An arginine projects from a helix of this acylphosphatase, with a tyrosine beside it and a glycine-rich loop just before it. This patch of the enzyme, from an unclassified Elusimicrobiota bacterium, is the site for a 65-residue helical minibinder.

Target: MVESCHIIFKGRVQGVGFRYTVMDIARTYPVKGFVRNLITGDVEVKVEGEKKIIEDFIKSIEKEMKRYIRKSEIDWGEYSGEFSKFEVRF

Starting binder: MMTNREKLRGLINSYEETKRLIRLIEIFGPKGSPEVKKILKNQKEIKKDYEKSIKRMKEKVKAEQ

Modelled complex:
Amino acid sequence: MVESCHIIFKGRVQGVGFRYTVMDIARTYPVKGFVRNLITGDVEVKVEGEKKIIEDFIKSIEKEMKRYIRKSEIDWGEYSGEFSKFEVRF
Amino acid sequence: MMTNREKLRGLINSYEETKRLIRLIEIFGPKGSPEVKKILKNQKEIKKDYEKSIKRMKEKVKAEQ
Repeated sequence: MVESCHIIFKGRVQGVGFRYTVMDIARTYPVKGFVRNLITGDVEVKVEGEKKIIEDFIKSIEKEMKRYIRKSEIDWGEYSGEFSKFEVRF
Repeated sequence: MMTNREKLRGLINSYEETKRLIRLIEIFGPKGSPEVKKILKNQKEIKKDYEKSIKRMKEKVKAEQ
């Protein structure tokens, strides 16, 4: 079952190469969506794919960036089909 | 897997984005707003973190042939 997931990563997550780490990890998972910096200092990820794959993708990010992430706010939603790739957004 | 040169380019782009955001907040942001002041202070700290990250990544790129 394909789903959509919205994650807000909070902590010292900007200034440390977080977005390029997410992109690098995303290359190894069949997921689509984006990662972007928010004005609040948080990092936003929206990702679509098979639920178990998304869960493993998130776990990989959390493992790699453990020292920078204070909190991950995770919200599951309906698959939209709007993404053709995984990309960095402004 | 991203190369160190690709990682450096990403860091520089992020740094330039942060600088542009700071400038926009300084020009257009509501004056006297405690929330805007907090965002601006945080963005300036992020800018400094990018500078440190860029310096470290430049050393990695230079150490490659």

All structures and outcomes here are model predictions, untested by experiment. Each variant is built on the incumbent, the best design so far, and compared with it.

## Tryptophan at 50

Y50W replaces a tyrosine on the binder's second helix that rests against target Gly15 and hydrogen bonds to its backbone and to Asn37. The mutation is predicted to be very harmful. The binder has no reliable modelled placement, perhaps because the larger ring cannot fit beside the loop.

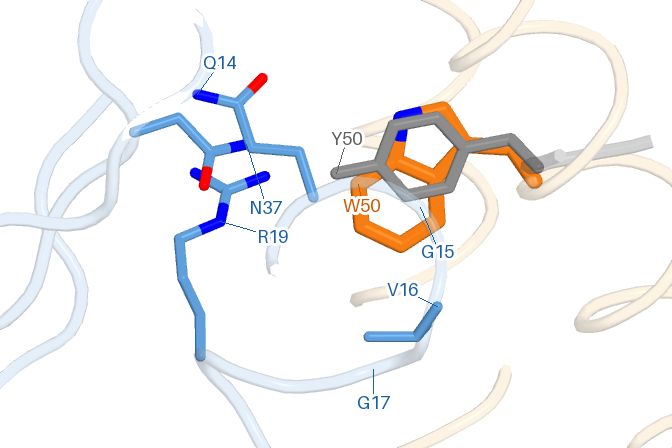
Y50W near target Gly15 and Asn37, with the old side chain gray, the new one orange and target residues blue. Only one of the repeated predictions is pictured each time, with dashes for its possible hydrogen bonds; only those that persist from model to model count as bonds in the text.

## Valine at 49

D49V removes a binder aspartate that forms a salt bridge with target Arg12 and touches Gly15. The prediction is very harmful, with no dependable binding arrangement. A branched, nonpolar side chain probably suits this polar spot poorly.

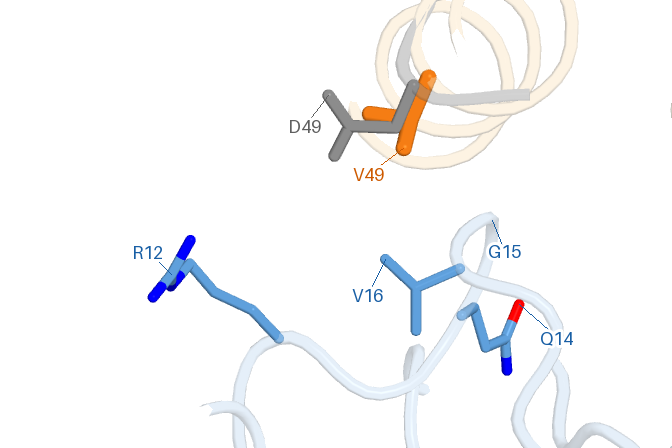
D49V beside target Arg12 and Gly15.

## Changes on both helices

E6D+E17R+Y50I alters binder Glu6, which has no lasting target contact, Glu17, which pairs with target Arg19 and touches Phe90, and Tyr50 at the loop. Together they are predicted to be very harmful, leaving the complex uncertain. Facing Arg19 with another positive charge is a plausible cause, though no mutation is isolated.

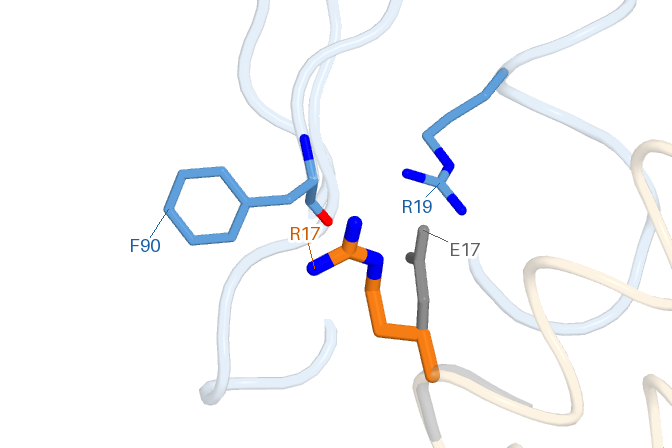
E17R near target Arg19 and Phe90, with the variant laid onto the earlier design's pose.

## Lysine at 11

L11K swaps out a first-helix leucine lying against target Tyr20. This comes out as very harmful in the prediction, and no trustworthy pose emerges. The likely cost is a charge in a hydrophobic contact.

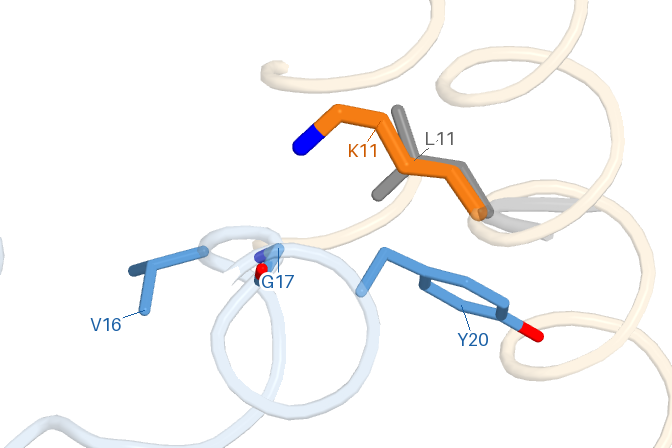
L11K near target Val16 and Tyr20.

## Proline at 53

Binder Ser53 hydrogen bonds to the backbone of target Gly15, and S53P replaces it. The change is predicted to be severely harmful. The binder's position becomes unclear, as might be expected when proline removes a hydrogen bond donor and strains a helix.

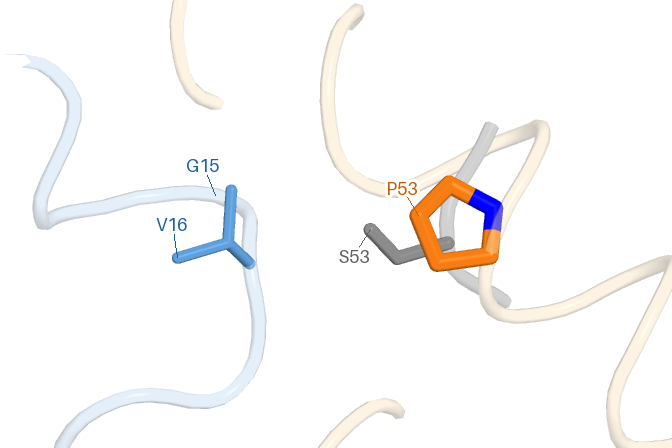
S53P beside target Gly15 and Val16.

## Methionine at 49

D49M returns to the aspartate paired with target Arg12. It is predicted to be harmful, though less so than valine. Methionine touches Arg12 and Gly15, so its flexible chain seems to fit, but it offers no comparable polar interaction.

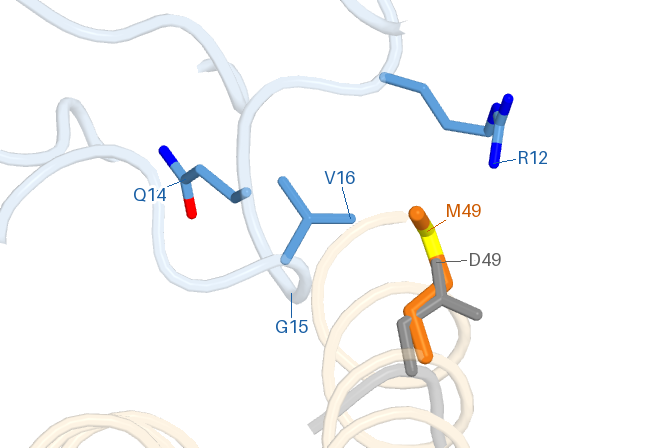
D49M near target Arg12 and Gly15.

## Serine at 50

Y50S removes the binder ring that contacts target Gly15 and Asn37. The mutation is predicted to be harmless, and the incumbent stays. Serine only grazes Gly15 and makes neither hydrogen bond, suggesting that this position tolerates shrinking better than enlarging.

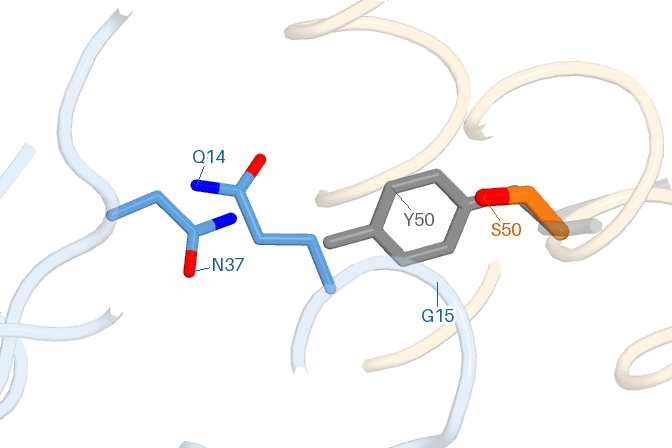
Y50S near target Gly15 and Asn37.

## Positions 2, 13 and 53

M2L+N13I+S53N changes binder Met2, which lies against target Tyr20 and Asp24, Asn13, which has no steady partner, and Ser53, bonded to the Gly15 backbone. The combination is predicted to be helpful and becomes the incumbent.

Leu2 and Asn53 preserve the earlier contacts, while Ile13 reaches target Phe90. Binder Leu11 gains a contact with Val16, and Tyr50 loses its bond to Asn37. Covering Phe90 with a hydrophobic side chain may explain the gain, but the credit cannot be divided.

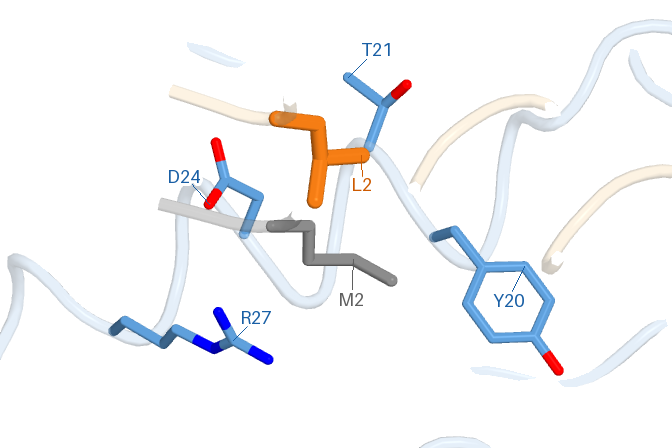
M2L near target Tyr20 and Asp24.

## Leucine at 14

S14L replaces the binder serine that hydrogen bonds to target Arg19. The predicted effect is very harmful, with no credible docking. Leucine cannot accept that bond and may crowd the arginine.

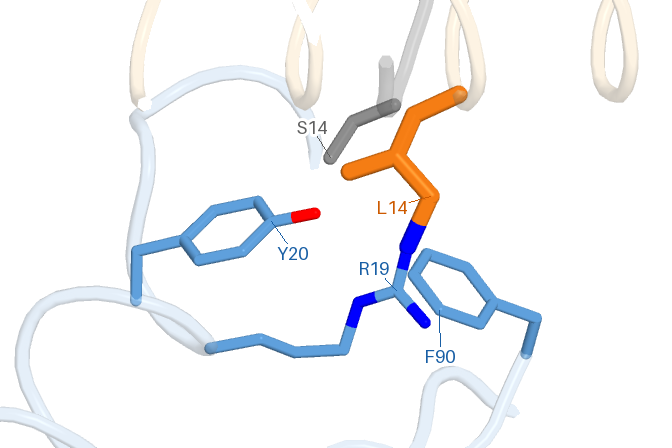
S14L near target Arg19, Tyr20 and Phe90.

## Glycine at 1

M1G trims the binder's first residue, whose backbone hydrogen bonds to target Asp24 in the incumbent. It is predicted to be helpful and is carried forward. Glycine makes only a glancing contact with Asp24, so the contacts do not explain the improvement.

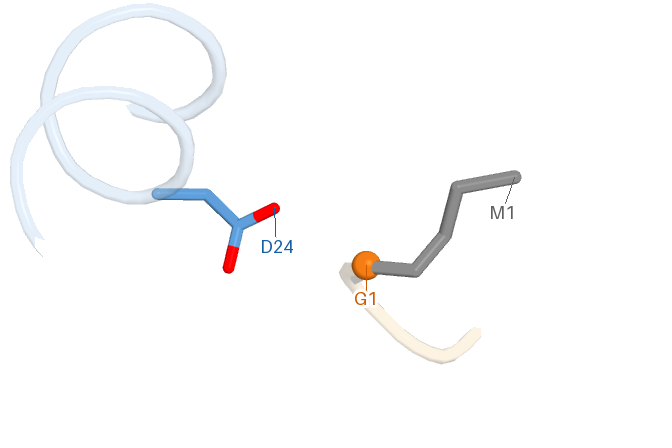
M1G beside target Asp24.

## Serine at 49

D49S gives up the binder's salt bridge to target Arg12. This is predicted to be harmless, and Asp49 is retained. Serine still touches Gly15 and adds a hydrogen bond to its backbone. Set beside valine and methionine, this suggests that a compact polar group matters more than charge.

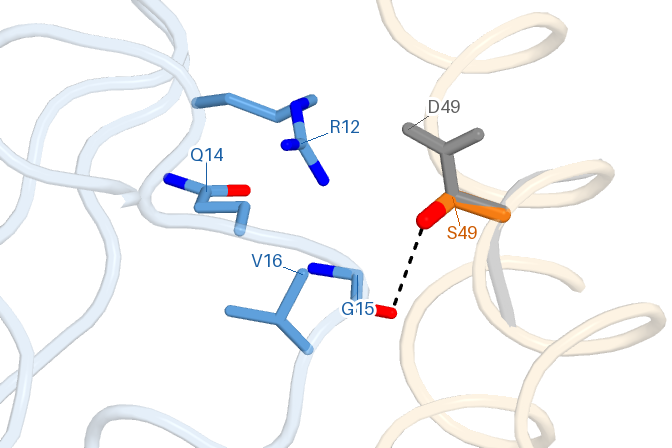
D49S near target Arg12 and Gly15.

## Positions 11, 49 and 50

L11F+D49E+Y50S changes binder Leu11, now against target Val16, Asp49, paired with Arg12, and Tyr50, bonded to Gly15. The set is predicted to be very harmful, and the pose is unresolved. Y50S alone was tolerated in an earlier design, so suspicion falls on the two larger side chains or on the combination.

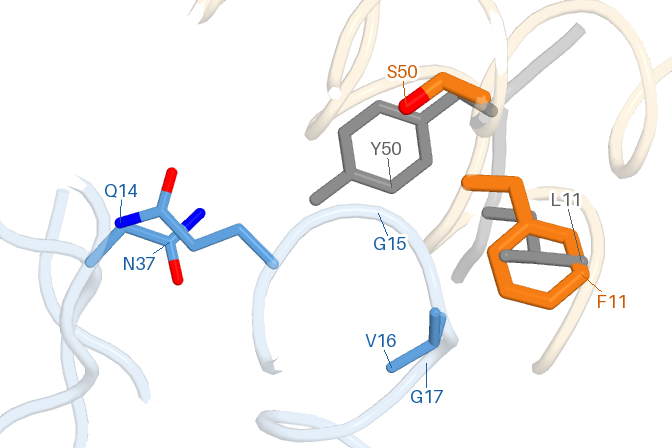
L11F and Y50S near target Gly15, Val16 and Asn37.

## Serine at 46

I46S shrinks a second-helix isoleucine that sits against target Gln14. The model predicts a very harmful change and cannot place the binder with confidence. Isoleucine's nonpolar bulk probably helps seat the helix on the loop.

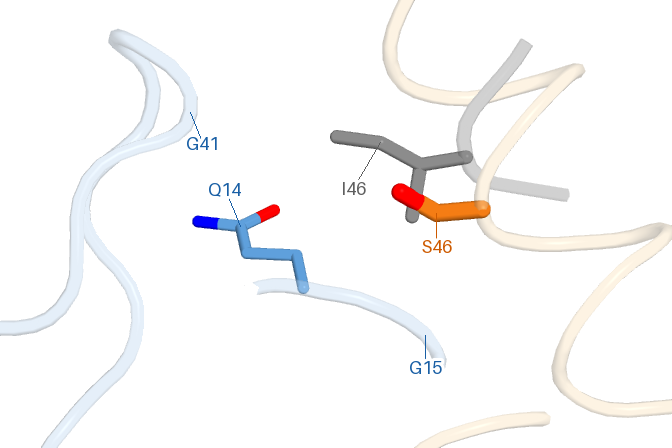
I46S near target Gln14, Gly15 and Gly41.

## Phenylalanine at 14

S14F puts a ring in place of the binder serine bonded to target Arg19. It is predicted to be very harmful, with no settled binding mode. Like leucine, it adds bulk and removes the hydroxyl, and either could be responsible.

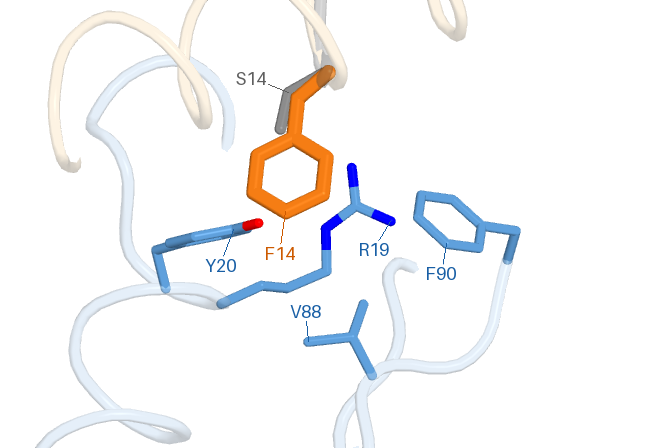
S14F near target Arg19, Tyr20 and Phe90.

## Phenylalanine at 10

G10F adds a side chain where the binder's first helix only brushes target Tyr20. The mutation is predicted to be helpful, giving a new incumbent.

Phe10 contacts target Arg19, Tyr20, Val88 and Phe90, apparently filling a largely hydrophobic space that glycine left empty. Binder Lys7 and Leu11 regain Tyr20, and Tyr50 recovers its bond to Asn37. Meanwhile Leu11 leaves Val16, and binder Asn42 loses a hydrogen bond to the backbone of target Thr40.

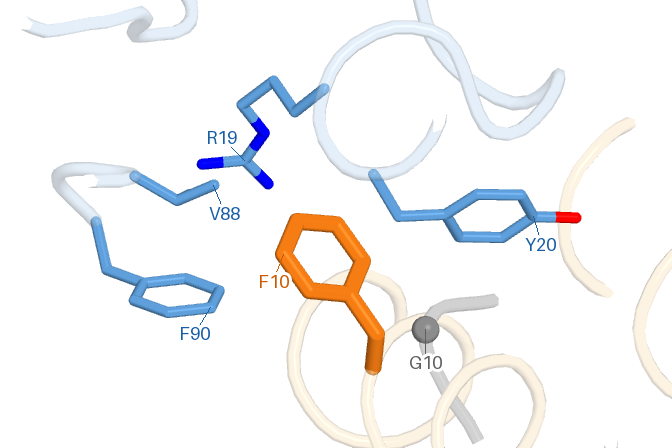
G10F among target Arg19, Tyr20, Val88 and Phe90.

## Leucine at 57

M57L alters a binder residue at the fringe of target Tyr20. It is predicted to be harmless and is not adopted. Leucine stays just as marginal, and the return of the bond from Asn42 to Thr40 brings no evident benefit.

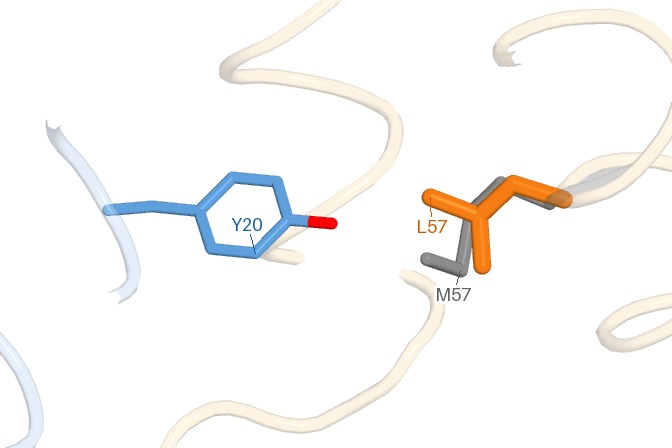
M57L near target Tyr20.

## Positions 10, 49 and 52

F10Y+D49Q+K52Y changes binder Phe10 in its hydrophobic niche, Asp49 at the salt bridge, and Lys52, whose positive charge lies close to target Arg12. The trio is predicted to be harmful.

Tyr10 keeps Tyr20, Val88 and Phe90 but loses Arg19. Gln49 touches only Gly15, and Tyr52 finds no stable partner. These losses may outweigh any relief from repulsion, although no single mutation can be blamed.

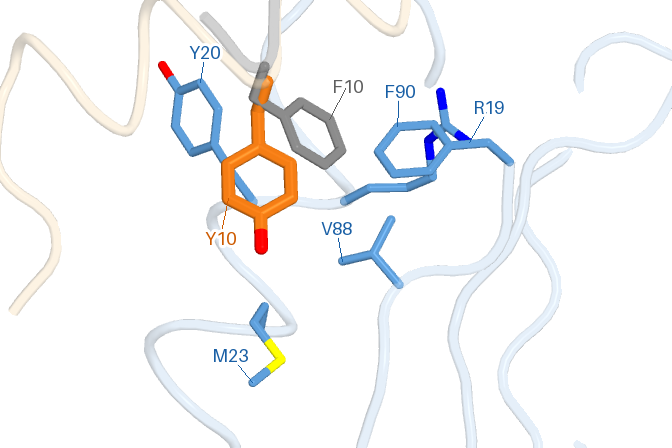
F10Y near target Arg19, Tyr20, Val88 and Phe90.

## Leucine at 12

I12L changes a binder residue with no persistent target contact. The swap is predicted to be harmless, and the incumbent stands. Leucine also stays clear of the target, which probably explains the indifference.

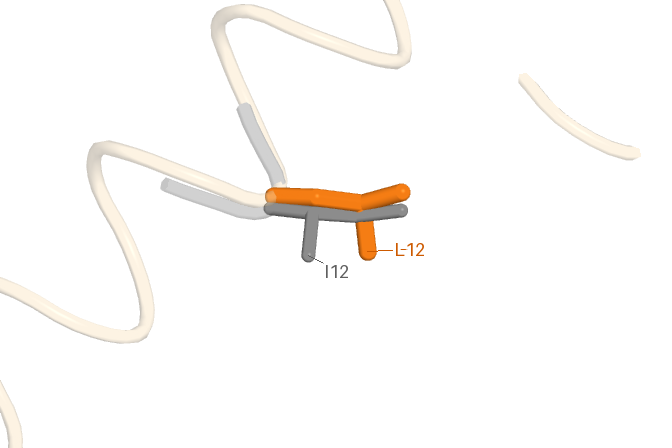
I12L, with no target residue close enough to be drawn.

## Positions 13, 43 and 50

I13V+Q43I+Y50W alters binder Ile13, against target Phe90, Gln43, bonded to the backbone of target Ile39, and Tyr50, which contacts Gly15 and Asn37. The result is predicted to be very harmful, with no convincing complex. Y50W was damaging alone and could suffice here, so the other two mutations cannot be judged.

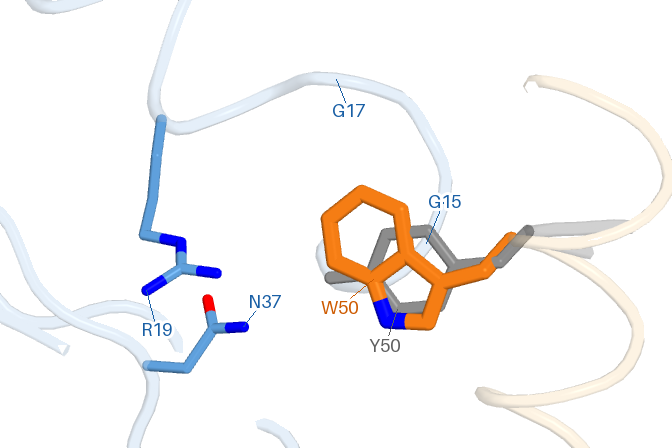
Y50W near target Gly15, Arg19 and Asn37.

## What this target wants

The best design carries M1G+M2L+G10F+N13I+S53N. It is predicted to be far better than the start, and its interface is modelled with confidence.

Final binder: GLTNREKLRFLIISYEETKRLIRLIEIFGPKGSPEVKKILKNQKEIKKDYEKNIKRMKEKVKAEQ

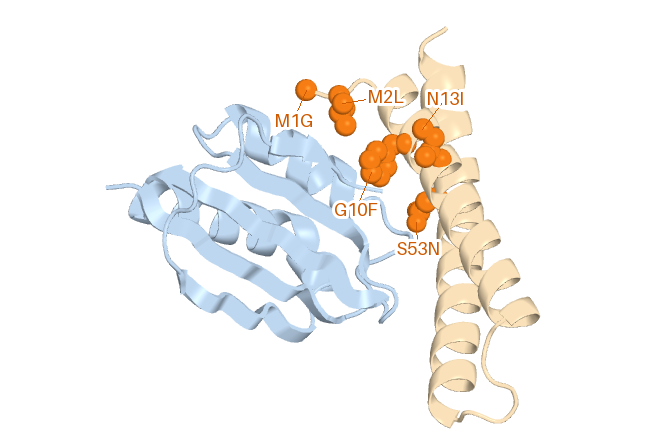
The whole final complex, with the target pale blue, the binder pale orange and side chains that differ from the start as orange spheres.

On the binder's first helix, the predictions favor hydrophobic side chains around a polar center. Phe10 fills the space by target Tyr20, Val88 and Phe90, Leu11 covers Tyr20, and Ile13 meets Phe90. Target Arg19 is best served by the small hydroxyl of binder Ser14, with Glu17 supplying a salt bridge. The value of Ile13 and Glu17 is less certain, since neither was varied alone.

On the second helix, they favor hydrophobic bulk at 46 against target Gln14 and a compact polar residue, aspartate or serine, at 49. Position 50 accepts tyrosine or serine, while serine or asparagine at 53 can hydrogen bond to the Gly15 backbone.

The choices to avoid, by these predictions, are lysine at binder position 11, large nonpolar residues at 14, serine at 46, nonpolar residues at 49, tryptophan at 50 and proline at 53.